Engineer: What is the starting design, and how does it sit on its target?

Analyst: It is a nanobody against a leucine-rich repeat domain-containing protein from Sphingobacterium. Every structure and outcome here is a computer model's prediction of binding, with nothing measured.

Engineer: Here is the target: MENSRLTTLPETFGKLKSLKEINARASSITDFPSSFGQLDGLLKLDFNYSKLKKFPVEICALKAVNNVILNGTNLGRLPDEIYTMRSGVIFTLYQCLNMDYDQLKEITAKRDGLVFYY

And here is the starting nanobody: QVQLVESGGGLAKPGGSLRLSCVATGTIDGIEKFGWYRQAPGKDRELVAEITEDGRPNYADSVKGRFTISRDDAKNAVYLQMSDLKSEDTAVYYCNIKDRIRLGDIYLTGGYWGQGTRVTVSS

A model of the two together, with the target as the first chain:
């Protein structure tokens, strides 16, 4: 019943081109492989209440994503690569106690097409 | 990486039998649902049979009583035993994982299809 706990994703993960959704709720994954941004069909990421402490820069390269769910994570400041991300992405960041909320306002002021709920 | 490889197709006479196999390769801890689909020339792809992780099958009406789906989780394989074959069973048969794949404590959703195996039923 209980699955093995992952802390990383395989280095070849970006080869899963048909992948649409990742459900990693409450996971221990902390780092993403550089190939992650190659997931051209990926629509939804759910890392709710996971152990993420740093926003994975690889997410910023995703071409189809529209929902990124990160509630209850210990994220801080987002990487500058957020400004290169596609338009039409909704981020859910409720209960992120270390989040740089002034940065979220700055991002929203400087570009359209990214929505942050917090 | 997940790949699906079908085998077991070929030529059969009406009333005959064939057994299709499909093996999912790659690092996979569990597969929630396997399916078999078929596509005859000039027609849409249609569901033939599917089987969930707990072994519960579901069949299209056109094959019920003639085809049996089964799975072997140790091999990450799914099988379709086809009996009492009819000419309308002629098609390319595709293996599919439509629902989630389990990898450790995470779940991955996406469509996974094989390249197909041809079945021809003719007198």
């Amino acid at each position: 019943m209980e699955n093995s706990r992952l802390t990383t994703l395989p280095e070849t993960f970006g080869k899963l081109k048909s992948l649409k959704e990742i459900n990693a709720r409450a996971s221990s994954i902390t780092d993403f492989p550089s190939s992650f941004g190659q997931l051209d069909g990926l629509l939804k990421l759910d890392f709710n209440y996971s152990k993420l402490k740093k926003f994975p820069v690889e997410i910023c390269a995703l071409k189809a994503v529209n929902n990124v769910i990160l509630n209850g994570t210990n994220l801080g400041r987002l990487p500058d690569e957020i400004y290169t991300m596609r338009s039409g992405v909704i981020f859910t960041l409720y209960q992120c106690l270390n989040m740089d909320y002034d940065q979220l306002k700055e991002i929203t002021a400087k570009r359209d097409g990214l929505v942050f709920y917090y | 990486q997940v790949q699906l490889v079908e085998s077991g197709g070929g030529l059969a006479k009406p009333g005959g039998s064939l057994r299709l196999s499909c093996v999912a390769t790659g690092t996979i801890d569990g597969i929630e649902k396997f399916g078999w689909y078929r596509q005859a020339p000039g027609k849409d792809r249609e569901l033939v049979a599917e089987i969930t992780e707990d072994g519960r099958p579901n069949y299209a009406d056109s094959v019920k009583g003639r085809f049996t789906i089964s799975r072997d989780d140790a091999k990450n394989a799914v099988y379709l035993q086809m009996s009492d074959l009819k000419s309308e069973d002629t098609a390319v048969y595709y293996c599919n994982i439509k629902d989630r794949i389990r990898l450790g404590d995470i779940y991955l959703t996406g469509g996974y299809w094989g390249q197909g195996t041809r079945v021809t039923v003719s007198s």

Which parts meet?

Analyst: Numbering each chain sequentially, with no antibody scheme, the contacts come from the binder's CDR3. Its Y107 and T109 form backbone hydrogen bonds along a target strand, Y107 with N23 and T109 with K20 and E21. Binder L108 rests against target F13, L19 and I22, binder I106 against L6, A24 and I29, and binder L103 against L6 and F13. The binder's D105 lies along target S4 and R5, hydrogen bonding to the backbone of S4 and L6. Each mutant is compared with the incumbent, the best design so far.

Engineer: What happens with R102→S and G104→F?

Analyst: Predicted affinity falls, and the model cannot place the binder with confidence. Both original residues only graze the target, R102 at its N3 and G104 at its S4 and L6. Glycine permits backbone angles that phenylalanine resists, so the loop may be distorted or crowded, though losing the arginine could also matter. The starting design remains the incumbent.

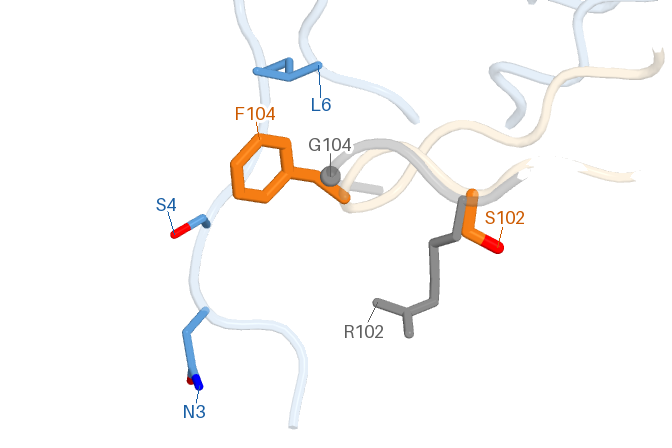
Binder mutations R102→S and G104→F near target N3, S4 and L6, with old side chains in gray, new ones in orange and target residues in blue. Only one of the repeated predictions is pictured each time, with dashes for its possible hydrogen bonds; the description keeps to bonds found in a majority of the models.

Engineer: What about T109→F?

Analyst: Computed binding goes up, making this mutant the incumbent. Like the threonine, F109 bonds to the backbone of target K20 and E21 and leans on E21. What is new is a salt bridge from binder K98 to that same glutamate. The ring may cover the strand more fully and help seat the loop, but that is an inference.

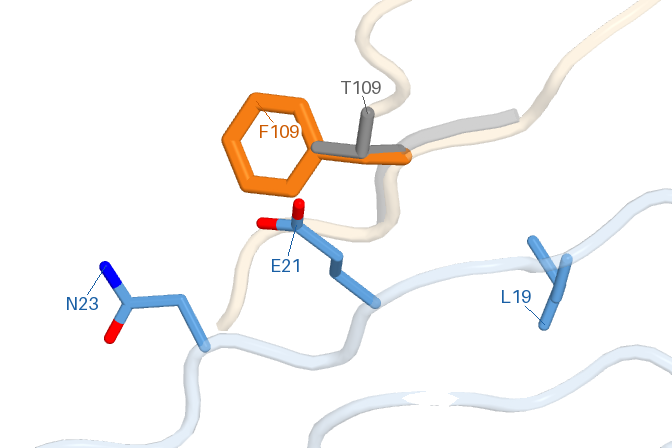
Binder mutation T109→F beside target L19, E21 and N23.

Engineer: How does L108→Y fare together with G110→Y?

Analyst: This pair lowers predicted affinity and is set aside. Y108 meets the same target residues as the leucine, F13, L19 and I22, while Y110 settles against target L16, S18 and L19, where glycine hardly made contact. Binder L103 also reaches target P10, but binder D105 stops packing against target S4. A bulky ring with a polar hydroxyl may suit the greasy patch at 108 poorly, although either tyrosine could be responsible.

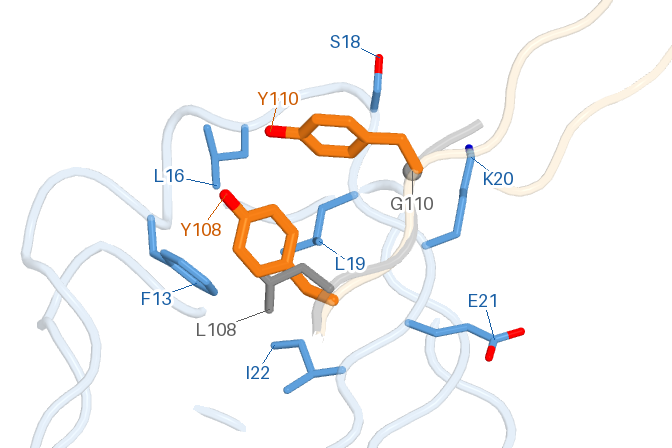
Binder mutations L108→Y and G110→Y among target F13, L16, S18, L19 and I22.

Engineer: And L103→I with Y107→R?

Analyst: Predicted affinity falls sharply, leaving no dependable pose, so the incumbent stays. Binder L103 lies against target L6, and binder Y107 pairs its backbone with target N23. Isoleucine branches closer to the backbone than leucine, and arginine replaces a flat ring with a flexible, charged chain. Either might unsettle the loop.

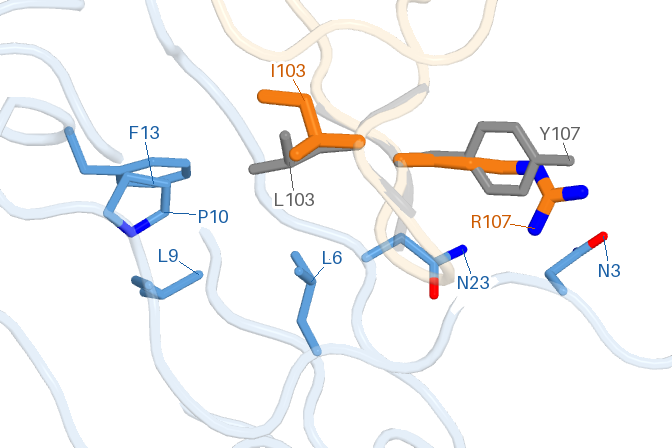
Binder mutations L103→I and Y107→R, with target L6, P10, F13 and N23.

Engineer: What comes of Y107→H and F109→A?

Analyst: Computed binding goes down a long way, again without a convincing placement, and neither mutation is kept. In the incumbent, these two residues pair with the target strand at K20, E21 and N23. Those bonds use the backbone, but side chains influence whether it stays extended. Large aromatics favor that shape more than histidine or alanine, which may explain the loss.

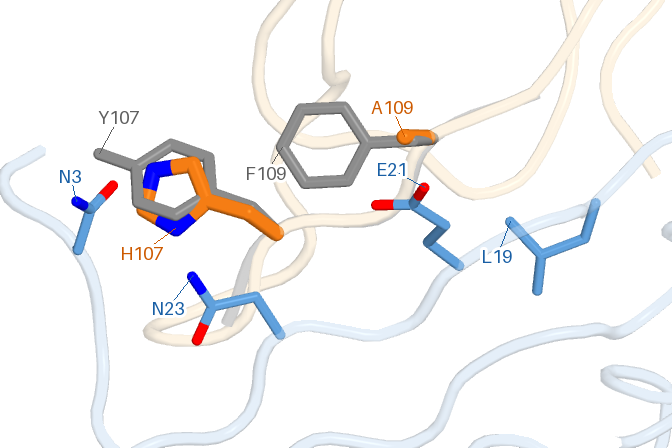
Binder mutations Y107→H and F109→A along target L19, E21 and N23.

Engineer: Suppose the mutations are D105→E and Y112→F?

Analyst: Predicted affinity holds about level, so the incumbent stands. The longer E105 gives up the aspartate's contacts with target S4, R5 and L6, instead touching target S27 and hydrogen bonding to the backbone of S28. F112 still rests on target S18 but loses the tyrosine's hydrogen bond to it. Binder I106 picks up target I29, and the gains may simply offset the losses.

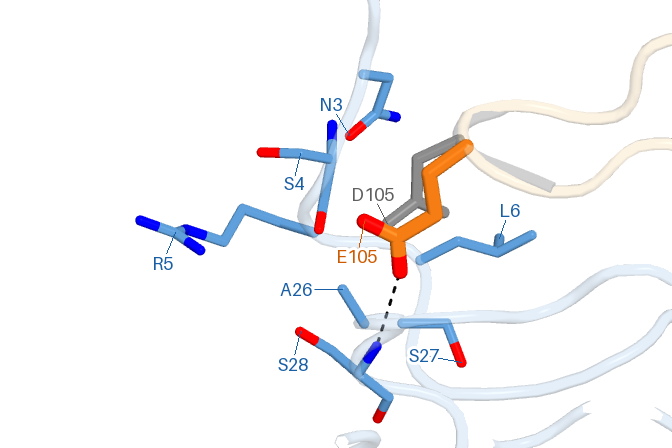
Binder mutation D105→E between target S4, R5 and L6 and target S27 and S28.

Engineer: What does Y107→V do alone?

Analyst: It brings computed binding down and is dropped. V107 has no stable contact with the target, so the backbone bond to N23 is gone, and the binder shifts. Its Q1 and V2 now bond to target K15 and S18, while its K98 loses target E21, its L103 trades L6 for P10, and its D105 loses the backbone bond to S4. Valine favors strands too, so that preference is not enough. The tyrosine's ring probably helps hold the loop in position.

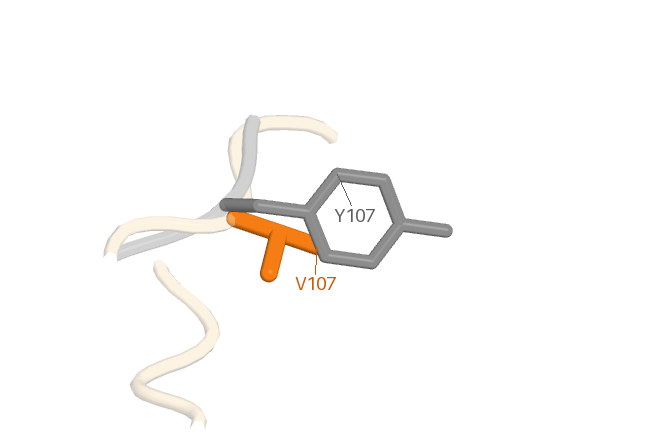
Binder mutation Y107→V, with the old binder laid onto the new pose and no target residue near enough to draw.

Engineer: Where do K98→A and Y112→T leave things?

Analyst: Computed binding is essentially unchanged, as is the incumbent. A98 cannot form the salt bridge with target E21, and T112 only brushes target S18, where tyrosine packed and hydrogen bonded. Binder I106 gains contact with target I29. The salt bridge therefore looks dispensable, perhaps because exposed charges are already well served by water, and it is unlikely to be the whole benefit of F109.

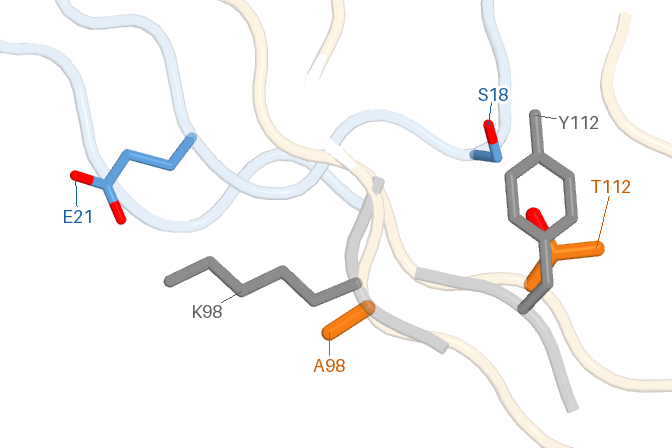
Binder mutations K98→A and Y112→T near target E21 and S18.

Engineer: How about G110→L and G111→E?

Analyst: Predicted affinity rises, and this mutant takes over as incumbent. L110 nestles against target S18 and L19, which glycine only skimmed. E111 keeps the backbone bond to target S18 and adds contact with K20, whose positive charge should suit a glutamate, though no salt bridge appears. Binder I106 also gains packing on target L6. Replacing both glycines may stiffen the loop as well as fill space, but neither mutation can be credited alone.

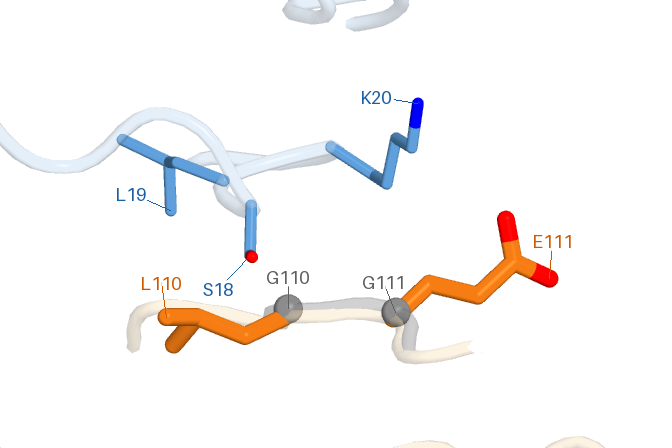
Binder mutations G110→L and G111→E against target S18, L19 and K20.

Engineer: What is the result of D105→W with I106→Y?

Analyst: A steep fall in predicted affinity, with no reliable pose, so both are discarded. The incumbent's D105 fits along target S4, R5 and L6, and its I106 tucks among target L6, A24 and I29. Two large rings probably overfill that space, and tryptophan also removes an acid beside the target's arginine.

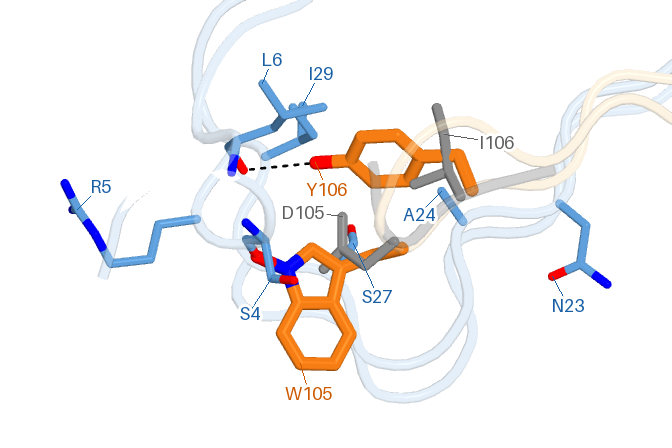
Binder mutations D105→W and I106→Y, with target S4, R5, L6, A24 and I29.

Engineer: What about Y112→E?

Analyst: Computed binding stays about where it is, and the incumbent keeps its tyrosine. E112 retains the packing on target S18 and adds a hydrogen bond to it. Elsewhere, binder D105 reaches target S27 and S28, while binder I106 loses target L6. An extra hydrogen bond at the edge of the interface may do little more than replace one to water.

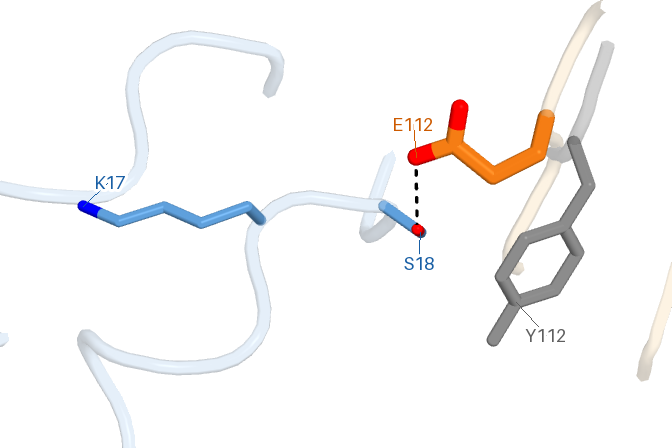
Binder mutation Y112→E beside target K17 and S18.

Engineer: And Y112→F by itself?

Analyst: There is no real change in predicted affinity, so it is not adopted. Phenylalanine lies against target S18 just as tyrosine does, suggesting that the hydroxyl contributes little.

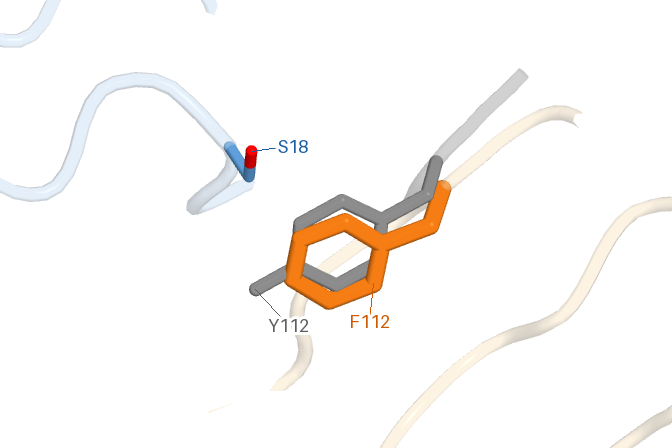
Binder mutation Y112→F next to target S18.

Engineer: What follows from G104→S and Y112→A?

Analyst: Computed binding goes down, and the incumbent holds. S104 bonds to the backbone of target S4 and packs against L6, more than glycine does. However, binder R102 loses its hydrogen bond to target N3, and binder D105 loses its bonds to S4 and L6. A112 scarcely reaches target S18. Since position 112 tolerates other replacements, I suspect the serine reshapes the turn, but the alanine could contribute.

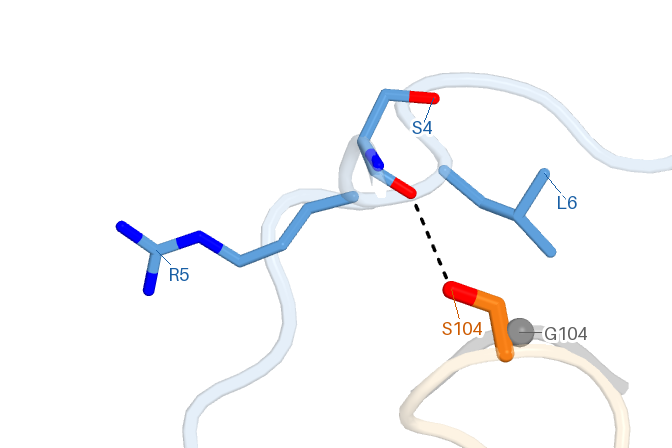
Binder mutation G104→S near target S4, R5 and L6.

Engineer: How do G30→L and L103→Y turn out?

Analyst: Up goes computed binding, and this mutant becomes the incumbent. Y103 keeps the leucine's contact with target L6 and extends to P10, and aromatic rings often stack well on proline. Binder position 30, in CDR1, has no lasting target contact before or after. The tyrosine offers the visible explanation, though an indirect effect of L30 remains possible.

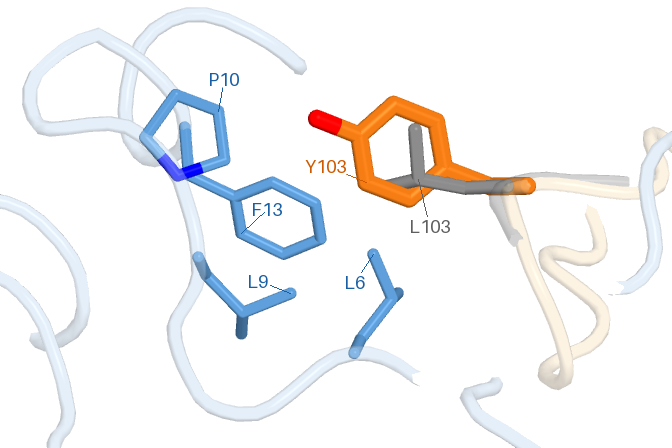
Binder mutation L103→Y with target L6, L9, P10 and F13.

Engineer: What about I28→L and E32→L?

Analyst: Predicted affinity rises, so both mutations enter the incumbent. Neither of these CDR1 positions makes steady contact with the target, with old or new side chains, so the contacts do not explain the gain. A change in how CDR1 supports CDR3 is only a guess.

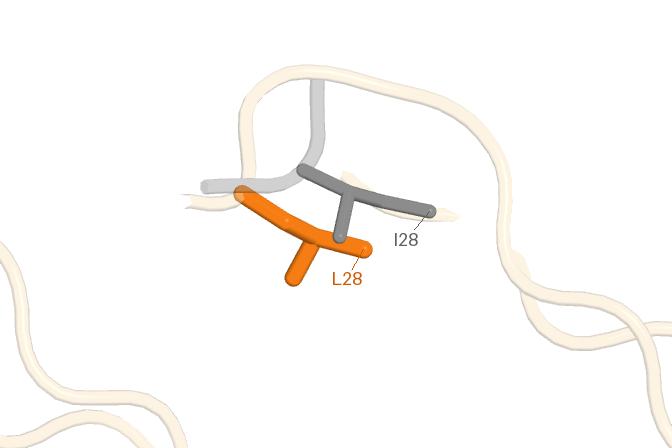
Binder mutation I28→L, with no target residue close enough to be shown.

Engineer: Which design comes out best overall?

Analyst: That last mutant, carrying I28→L, G30→L, E32→L, L103→Y, T109→F, G110→L and G111→E. Its predicted affinity is far above the starting design's, and the model is confident in its interface, where binder D105 forms a salt bridge with target R5.

Its sequence is: QVQLVESGGGLAKPGGSLRLSCVATGTLDLILKFGWYRQAPGKDRELVAEITEDGRPNYADSVKGRFTISRDDAKNAVYLQMSDLKSEDTAVYYCNIKDRIRYGDIYLFLEYWGQGTRVTVSS

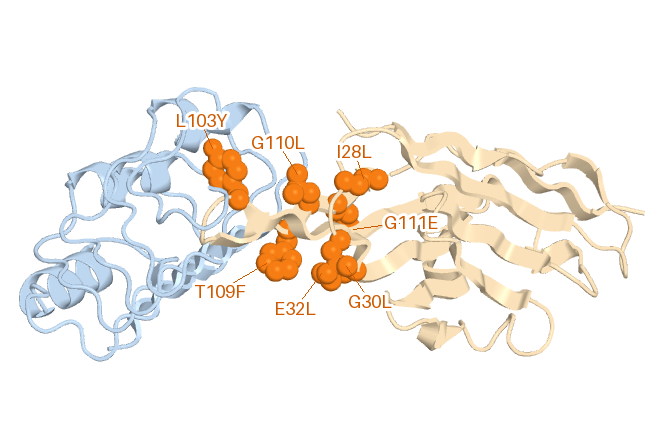
The final complex, with the target in pale blue, the binder in pale orange and side chains that differ from the start as orange spheres.

Engineer: So what does this target want from a binder?

Analyst: The predictions favor a CDR3 that pairs its backbone with target S18, K20, E21 and N23, using tyrosine at binder position 107 and phenylalanine at 109. They favor aliphatic side chains on the hydrophobic patches, with binder I106 against target L6, A24 and I29, and binder L108 against F13, L19 and I22. Around that core, the best design has an aromatic at 103 over target L6 and P10, an acid at 105 near R5, leucine at 110 on L19, and glutamate at 111 beside K20. Its CDR1 leucines accompany predicted gains without steady contact, while binder positions 98 and 112 look forgiving.

The predictions argue most directly against replacing binder Y107. With less certainty, because those mutations come in pairs, they also discourage giving up G104, shrinking F109, or forcing large rings into positions 105, 106 and 108.